# Reading a minibinder interface on a thioredoxin domain

The target, a bacterial thioredoxin domain-containing protein: MPLATGAAAPDFTLKGTPADAVTLSAHKGKENVVLLFVPFAFSPICTDQFCGMRDIWNDLGKINAKIYGISVDSPHSLKAWKAKENIPFELLSDFNKAVSKAYEAQHEKLGDWVGVAKRSAFVIDKEGKVAMAWVSDDPKVKPDVAAIKAAVQKLK

The starting binder, 82 residues long: DNELEREFKEDRIRAMEEFIEEAEREAAENGGDAELAEYLYRMRAYYRKAKAAGNGDEFMYYVNRFFYYYDLFQQAIKRLNS

Co-folded model of the target and the binder:
């Protein structure tokens, strides 16, 4: 089951692209946050998802929301992927797999792959509380971009 | 699922091949710089190791090493063109 609406979002500090560190709680009182977990960099499905989020990225910035993509790939892989696909938002490396586990968004096993992130989306308000949570057990199912945007638009 | 695992592996192999091709062009444009040549050599080596990997963890390790050297390659390109 995904994290409950109103629950405190698990805090983290992860390496970004290009940020040396992104700490979720640093956004408290300042901006809303959208977290998009994906299983793998360079996947066409993950790329397609992030391209869909790129379409609304400017709109979310205007209403004071940040978007982060997260996977267990190394920071170097994520940096290359971001540049190749012109992804405008930061990608965060959950290399030690701890954050996807804390968000209850981790495949125990996906084929020969152990502990990769489930495709998921979380909207986190300025108080650090979960406003929307969506987690898929099927790595081929993408989140509803319009629903994410609507959830952010309901926040101040 | 064997098909999903294969697709994810093939996606990364294709990506590495595209990055090697790009790096080869950039190295040629920079007159055979020794640092670029070393990083490209390492990229090619880890690409081959990734293709021959026996499991997903080993594959991901070599893919991550490939992109580590690609990042160093790109940093070197920036220094040469600054």

The target site combines hydrophobic loop residues, including Phe40, Phe42 and Trp113, with a helix carrying His76, Lys79, Ala80 and Lys84. The binder faces it with helix 1 (mutated here between positions 4 and 27) and helix 3 (positions 56 to 71).

All structures are computed, and each verdict on binding is a prediction from the modelled interface, not a measurement. Each design mutates the template, the best binder so far, and is compared with it. Residues belong to the binder unless marked as the target's.

## Helix 1 and its neighbours

Design 1. What happens with Phe8 to Leu, Asp11 to Ala, Asn55 to Met and Phe59 to Tyr?

Prediction: It ranks lower. Leu8 no longer reaches target Leu110, and Ala11 loses target Ser43. Smaller side chains may fill this surface less well.

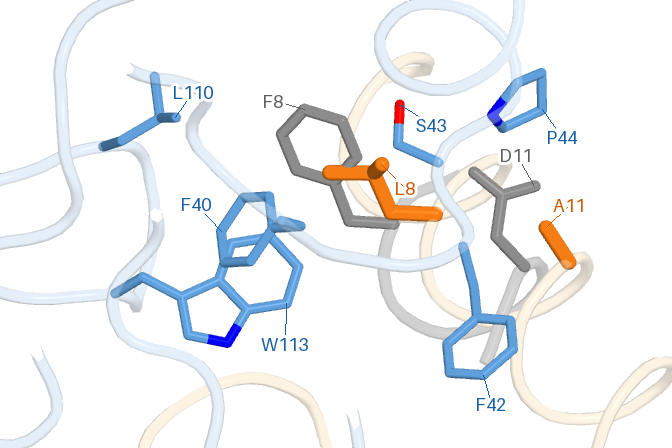
Phe8 to Leu and Asp11 to Ala by target Phe40, Ser43 and Leu110, with old side chains gray, new ones orange and the target blue. Dashes in these pictures mark polar contacts in a single prediction; the discussion ignores those that don't recur across predictions.

Design 2. How about Glu18 to Asn, Asn55 to Gly and Phe67 to Ile?

Prediction: The design ranks far lower, with no reliable placement on the target. It gives up Glu18's salt bridge to target Lys84 and the ring that lies against target Phe42, His76, Ser77 and Ala80. Either loss could matter.

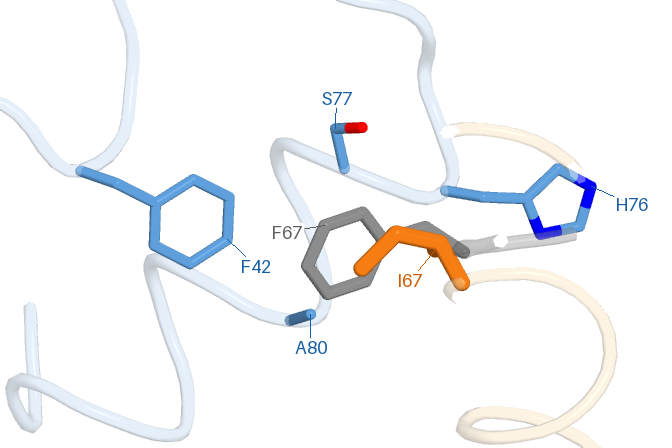
Phe67 to Ile by target Phe42, His76 and Ala80.

Design 3. Where do Phe8 to Leu, Arg12 to His, Phe19 to Arg and Val63 to Leu lead?

Prediction: To a far lower rank. Leu8 retains only target Phe40, and His12 trades a salt bridge with target Asp73 for hydrogen bonds. Arg19 bonds to the backbone of target Ala80 but abandons the ring's probably useful cover of target Phe42.

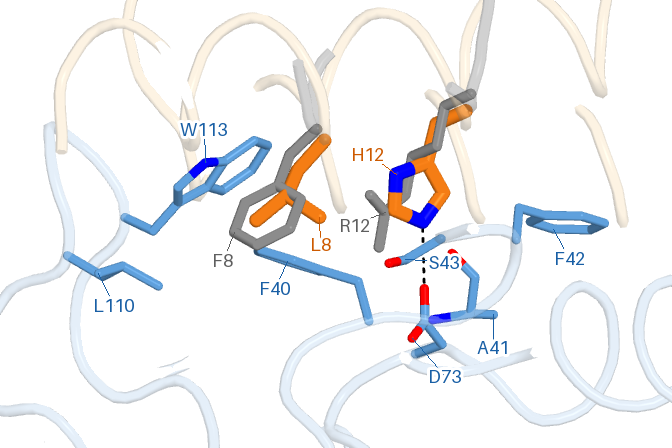
Arg12 to His and Phe8 to Leu by target Phe40, Asp73 and Trp113.

Design 4. What follows from Leu4 to Arg, Glu7 to Met, Ala15 to Gly and Phe19 to Leu?

Prediction: This ranks far lower. Met7 cannot form Glu7's salt bridge to target Lys140, which Arg4 also leaves. Gly15 loses target Phe42 and Leu19 only grazes it, so both charge pairing and hydrophobic cover shrink.

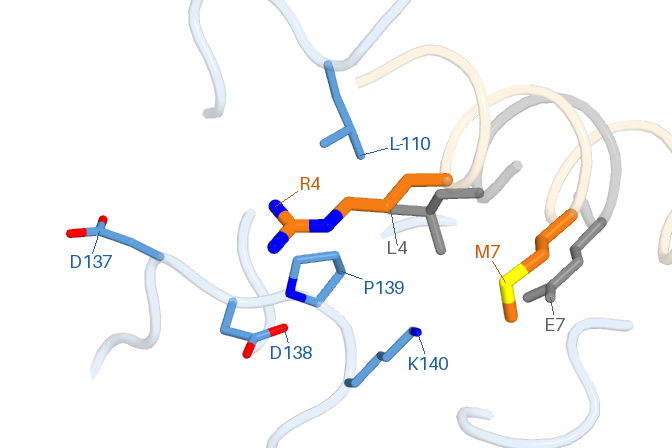
Leu4 to Arg and Glu7 to Met by target Pro139 and Lys140.

Design 5. How do Glu5 to Lys, Ala15 to Glu and Asn64 to Gln fare?

Prediction: Together they rank lower. Lys5 turns a like-charge encounter with target Asp112 into a salt bridge, and Glu15 pairs with target Lys84. However, hydrogen bonds to the target's Asp112 backbone, Ser74 and Ser77 vanish, which may outweigh the new pairs.

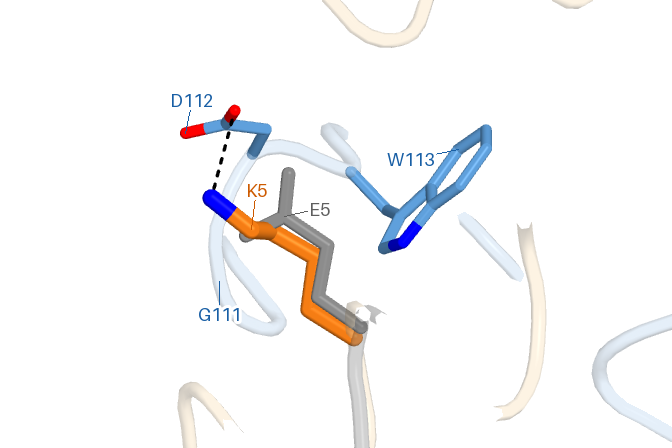
Glu5 to Lys by target Gly111, Asp112 and Trp113.

Design 6. And Glu5 to Arg, Glu7 to Lys and Phe19 to Tyr?

Prediction: The rank is far lower. Arg5 pairs with target Asp112 but drops the backbone hydrogen bond, while Tyr19 keeps the ring's contacts. Lys7 loses the bridge to the positively charged target Lys140, a plausible cost.

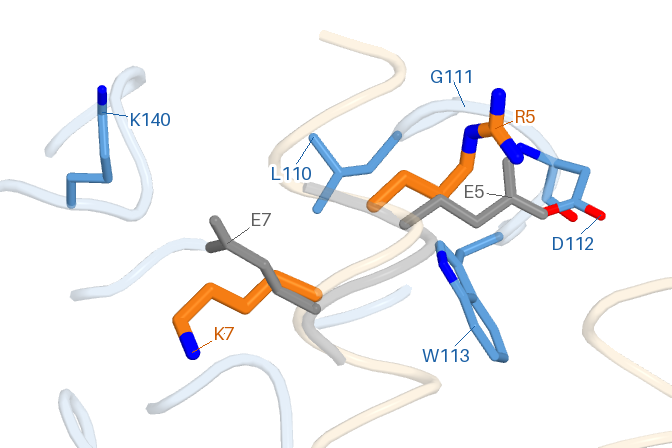
Glu5 to Arg and Glu7 to Lys by target Asp112 and Lys140.

Design 7. What comes of Ala15 to Ser, Glu18 to Ile, Phe19 to Tyr and Phe67 to Tyr?

Prediction: It ranks far lower, and its position on the target is uncertain. Three hydroxyls arrive at positions around the nonpolar target Phe42, and the acid facing target Lys84 goes. No single cause can be separated.

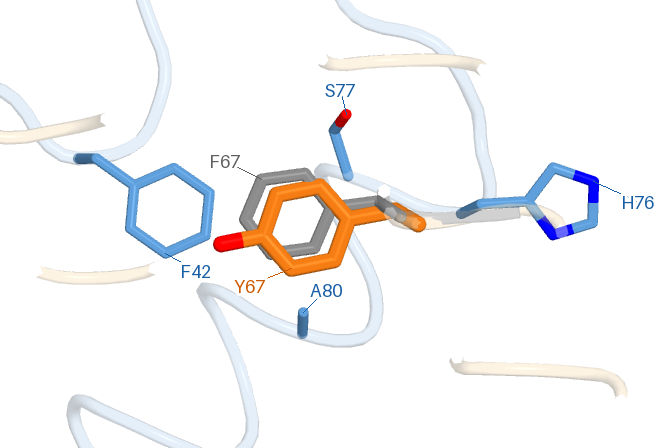
Phe67 to Tyr by target Phe42, His76 and Ser77.

Design 8. What about Asp1 to Ser, Glu5 to Gln and Arg12 to Gln?

Prediction: This design ranks higher and becomes the template. Gln5 keeps the hydrogen bond to the backbone of target Asp112 and adds one to its side chain, probably relieving repulsion between the acids. At the chain's tip, Ser1 brushes target Gly111. Gln12 exchanges its predecessor's salt bridge and hydrophobic contacts for hydrogen bonds to target Asp73 and the backbone of target Ala41. The credit is shared.

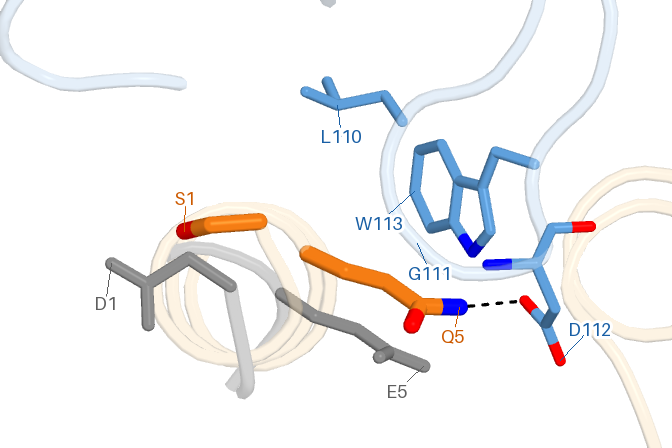
Glu5 to Gln and Asp1 to Ser by target Gly111 and Asp112.

## The hydrophobic face and the rim

Design 9. How does the template take Ala15 to Asn, Phe19 to Trp, Met60 to Gln and Phe67 to Trp?

Prediction: The result ranks far lower. Asn15 and Gln60 add hydrogen bonds and Trp67 keeps the ring's partners, but Trp19 loses target Ala80 and contacts slip elsewhere on helix 1. Extra bulk and polarity may disturb the fit around target Phe42.

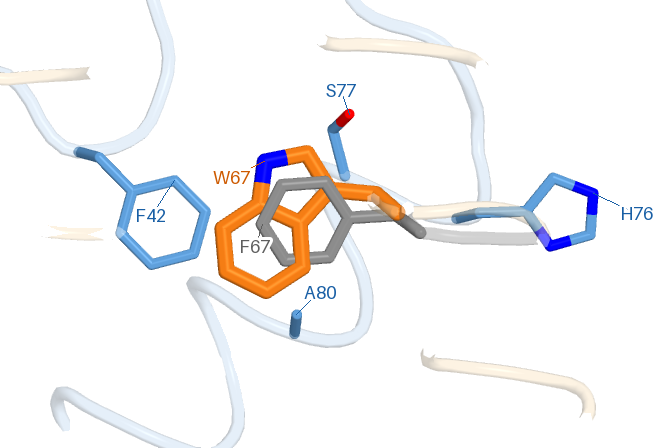
Phe67 to Trp by target Phe42, His76 and Ala80.

Design 10. What do Glu10 to Ala and, in helix 2, Ala37 to Leu do?

Prediction: The pair ranks higher and is carried forward. Neither position holds a contact before or after, so any effect is presumably indirect. Ser1 gains a backbone hydrogen bond with target Gly111, and Leu4 and Gln5 meet target Leu110, though Leu4 leaves target Lys140.

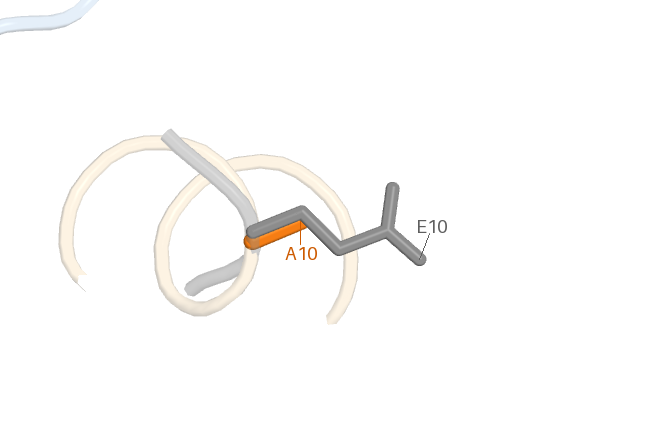
Glu10 to Ala, with no target residue near enough to draw.

Design 11. What is the effect of Leu4 to Val, Lys9 to Ile, Ala27 to Ile and Asn55 to Ser?

Prediction: It ranks higher, giving a new template. Val4 still touches target Leu110 and Pro139, and Ile9 puts a fully nonpolar side chain against target Trp113, which may help. Ile27 and the loop residue Ser55 make little or no contact, and Gln12 loses target Asp73, so contacts do not clearly explain the gain.

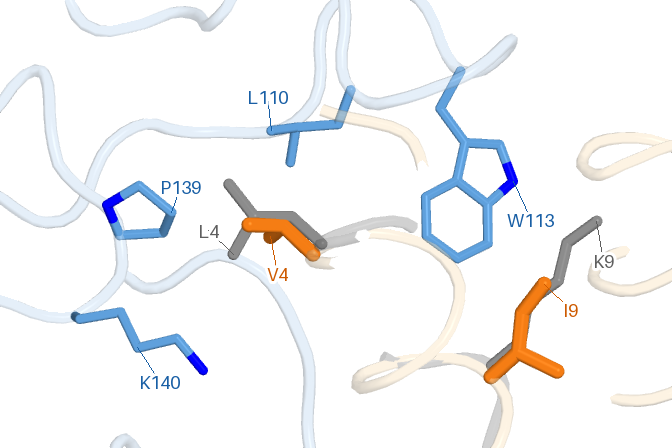
Leu4 to Val and Lys9 to Ile by target Leu110, Trp113 and Pro139.

## Around target Phe42 and Phe40

Design 12. What happens with Phe19 to Ser, Phe67 to Thr and Tyr70 to Lys?

Prediction: The design ranks far lower and finds no dependable binding position. All three original rings touch target Ala80, and two also cover target Phe42. Polar replacements probably leave this patch bare.

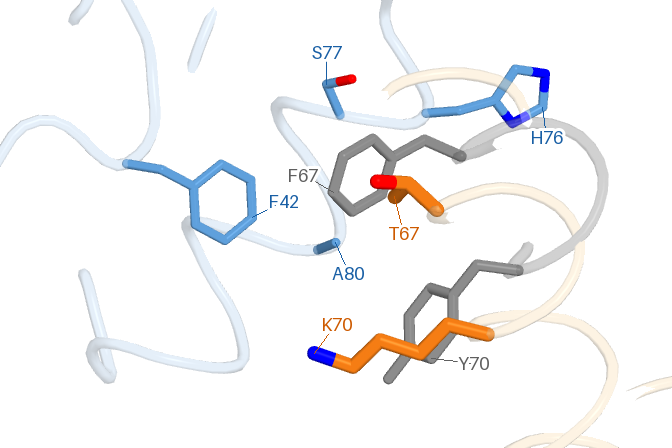
Phe67 to Thr and Tyr70 to Lys by target Phe42 and Ala80.

Design 13. What if the mutations are just Phe19 to Ala and Phe67 to Gln?

Prediction: This too ranks far lower, without a trustworthy pose. Tyr70 remains, so replacing the two rings on target Phe42 is enough for the drop, although their separate shares are unknown.

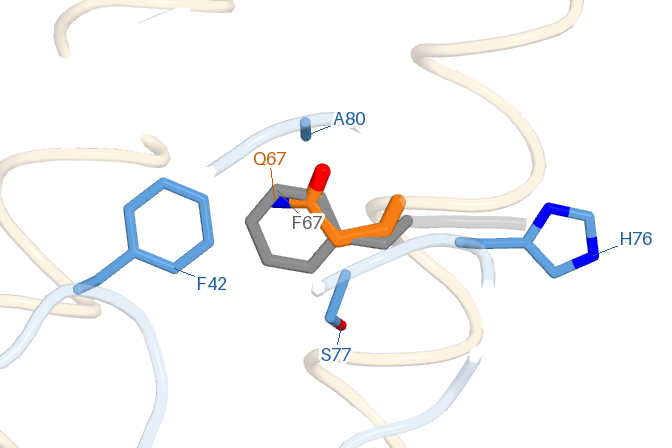
Phe67 to Gln by target Phe42, His76 and Ala80.

Design 14. How do Phe8 to Tyr and Glu26 to Leu compare?

Prediction: They rank about level, and the template stays. Tyr8 loses target Pro139 but keeps target Pro39, Phe40, Ser43 and Trp113, suggesting that a similar ring serves here. Position 26 stays clear of the target.

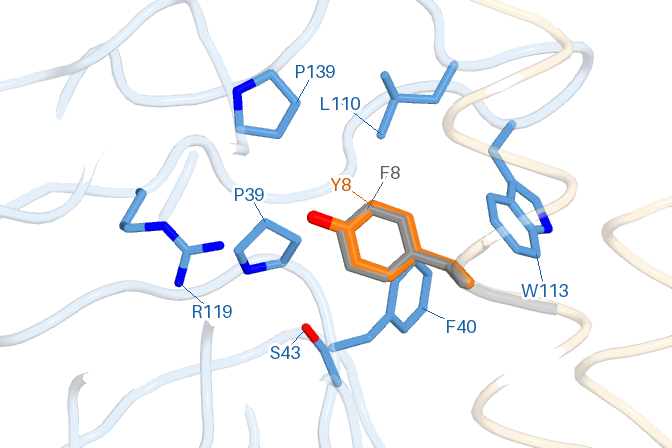
Phe8 to Tyr by target Pro39, Phe40, Trp113 and Pro139.

Design 15. What about Gln12 to Ile with Phe67 to Tyr?

Prediction: The rank is essentially unchanged, so neither is kept. Ile12 swaps the hydrogen bond to target Ala41 for contact with target Phe40. Tyr67 retains all the ring's partners, which suggests that the fall in design 7 owes more to its other mutations.

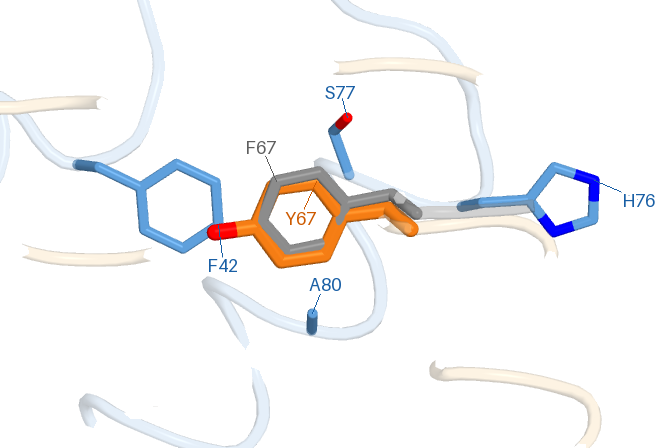
Phe67 to Tyr by target Phe42, Ser77 and Ala80.

## The binder's tip and helix 3

Design 16. Where do Ser1 to Thr, Phe8 to His, Asp11 to Asn and Asp71 to Gln land?

Prediction: Far lower in rank. The smaller, polar His8 keeps only target Phe40 and Trp113. Thr1 loses the bond to target Gly111, Asn11 loses target Ser43, and neutral Gln71 forfeits both a hydrogen bond to target His76 and a salt bridge to target Lys79.

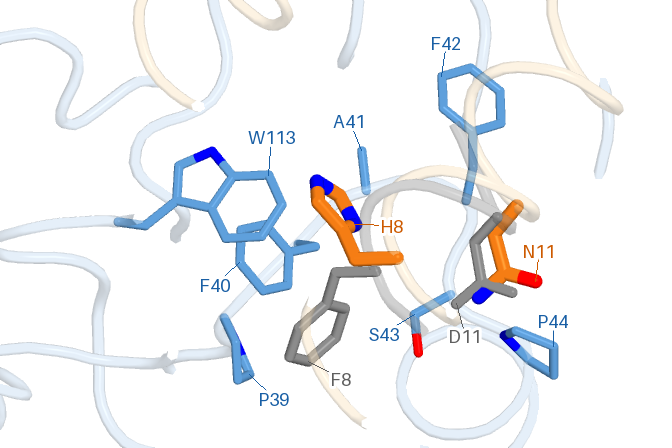
Phe8 to His and Asp11 to Asn by target Phe40, Ser43 and Trp113.

Design 17. What follows from Ser1 to Asp, Lys51 to Arg in helix 2, and Phe59 to Val?

Prediction: It ranks about the same and is not carried forward. Asp1 lacks the bond to target Gly111, Val59 drops a faint touch on target Trp113, and position 51 remains off the interface. These edge contacts appear dispensable.

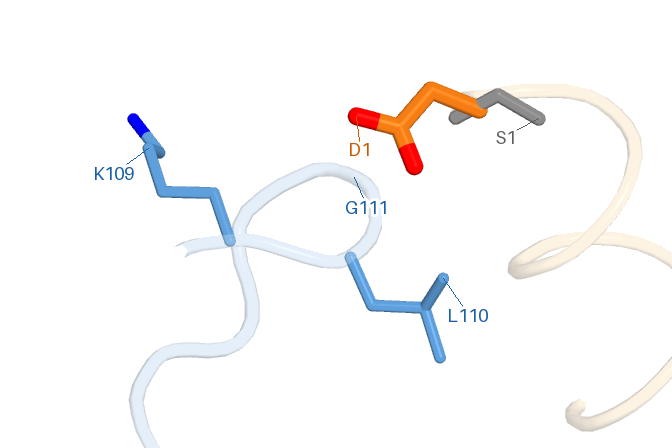
Ser1 to Asp by target Lys109, Leu110 and Gly111.

Design 18. How about Ser1 to Gln, Gln5 to Val, Phe19 to Asp and Phe67 to Asn?

Prediction: This ranks far lower, with no credible docked arrangement. Val5 has no polar side chain to offer target Asp112, and small polar residues replace both rings on target Phe42, probably repeating the problem of design 13.

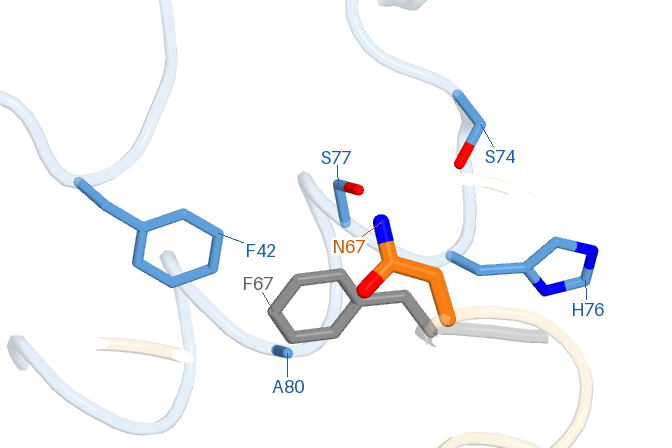
Phe67 to Asn, laid onto the template's pose, by target Phe42, His76 and Ala80.

Design 19. What comes of Gln5 to Phe, Val63 to Ala, Tyr68 to Asn and Asp71 to Glu?

Prediction: The combination ranks far lower. Glu71 preserves the bonds to target His76 and Lys79, and Asn68 still touches target His76. Phe5, however, loses the hydrogen bonds to target Asp112, and those from Ser1 and Gly56 to the same loop disappear too, a likely cost.

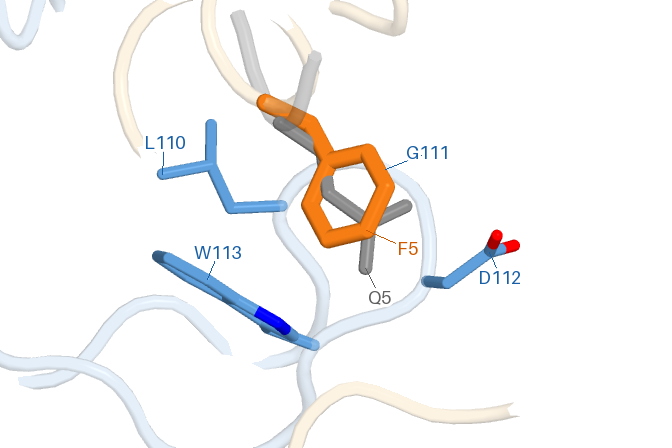
Gln5 to Phe by target Gly111, Asp112 and Trp113.

## What the target wants

Design 11, which includes the mutations of designs 8 and 10, is the best overall. It ranks far higher than the start, with a confidently predicted interface.

Its sequence: SNEVQREFIADQIRAMEEFIEEAEREIAENGGDAELLEYLYRMRAYYRKAKAAGSGDEFMYYVNRFFYYYDLFQQAIKRLNS

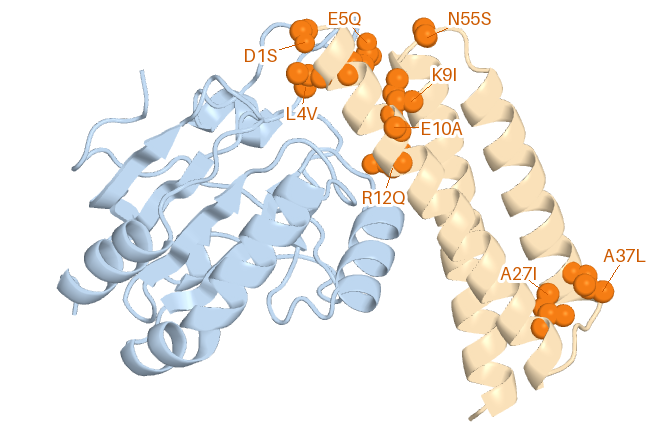
The final complex, with the target pale blue, the binder pale orange and side chains that differ from the start as orange spheres.

Since mutations come in groups, each preference is an inference. The predictions favor aromatic rings at three positions: Phe8 against target Phe40 and Trp113, and Phe19 and Phe67 over target Phe42 and Ala80. Tyr appears tolerated at 8 and 67, whereas every design replacing Phe19 ranks far lower. Beside these rings, they favor keeping the small Ala15.

At the rim, they favor neutral, hydrogen-bonding Gln5 facing target Asp112, nonpolar residues at 4 and 9, and Asp11 by target Ser43. They also favor keeping the acids Glu7, Glu18 and Asp71 opposite target Lys140, Lys84 and Lys79. Positions 1, 12 and 59 look more forgiving.

The predictions argue against nonaromatic replacements for the three rings, His at 8, paired tryptophans at 19 and 67, and gaining salt bridges at the expense of hydrogen bonds to the target's Asp112 loop.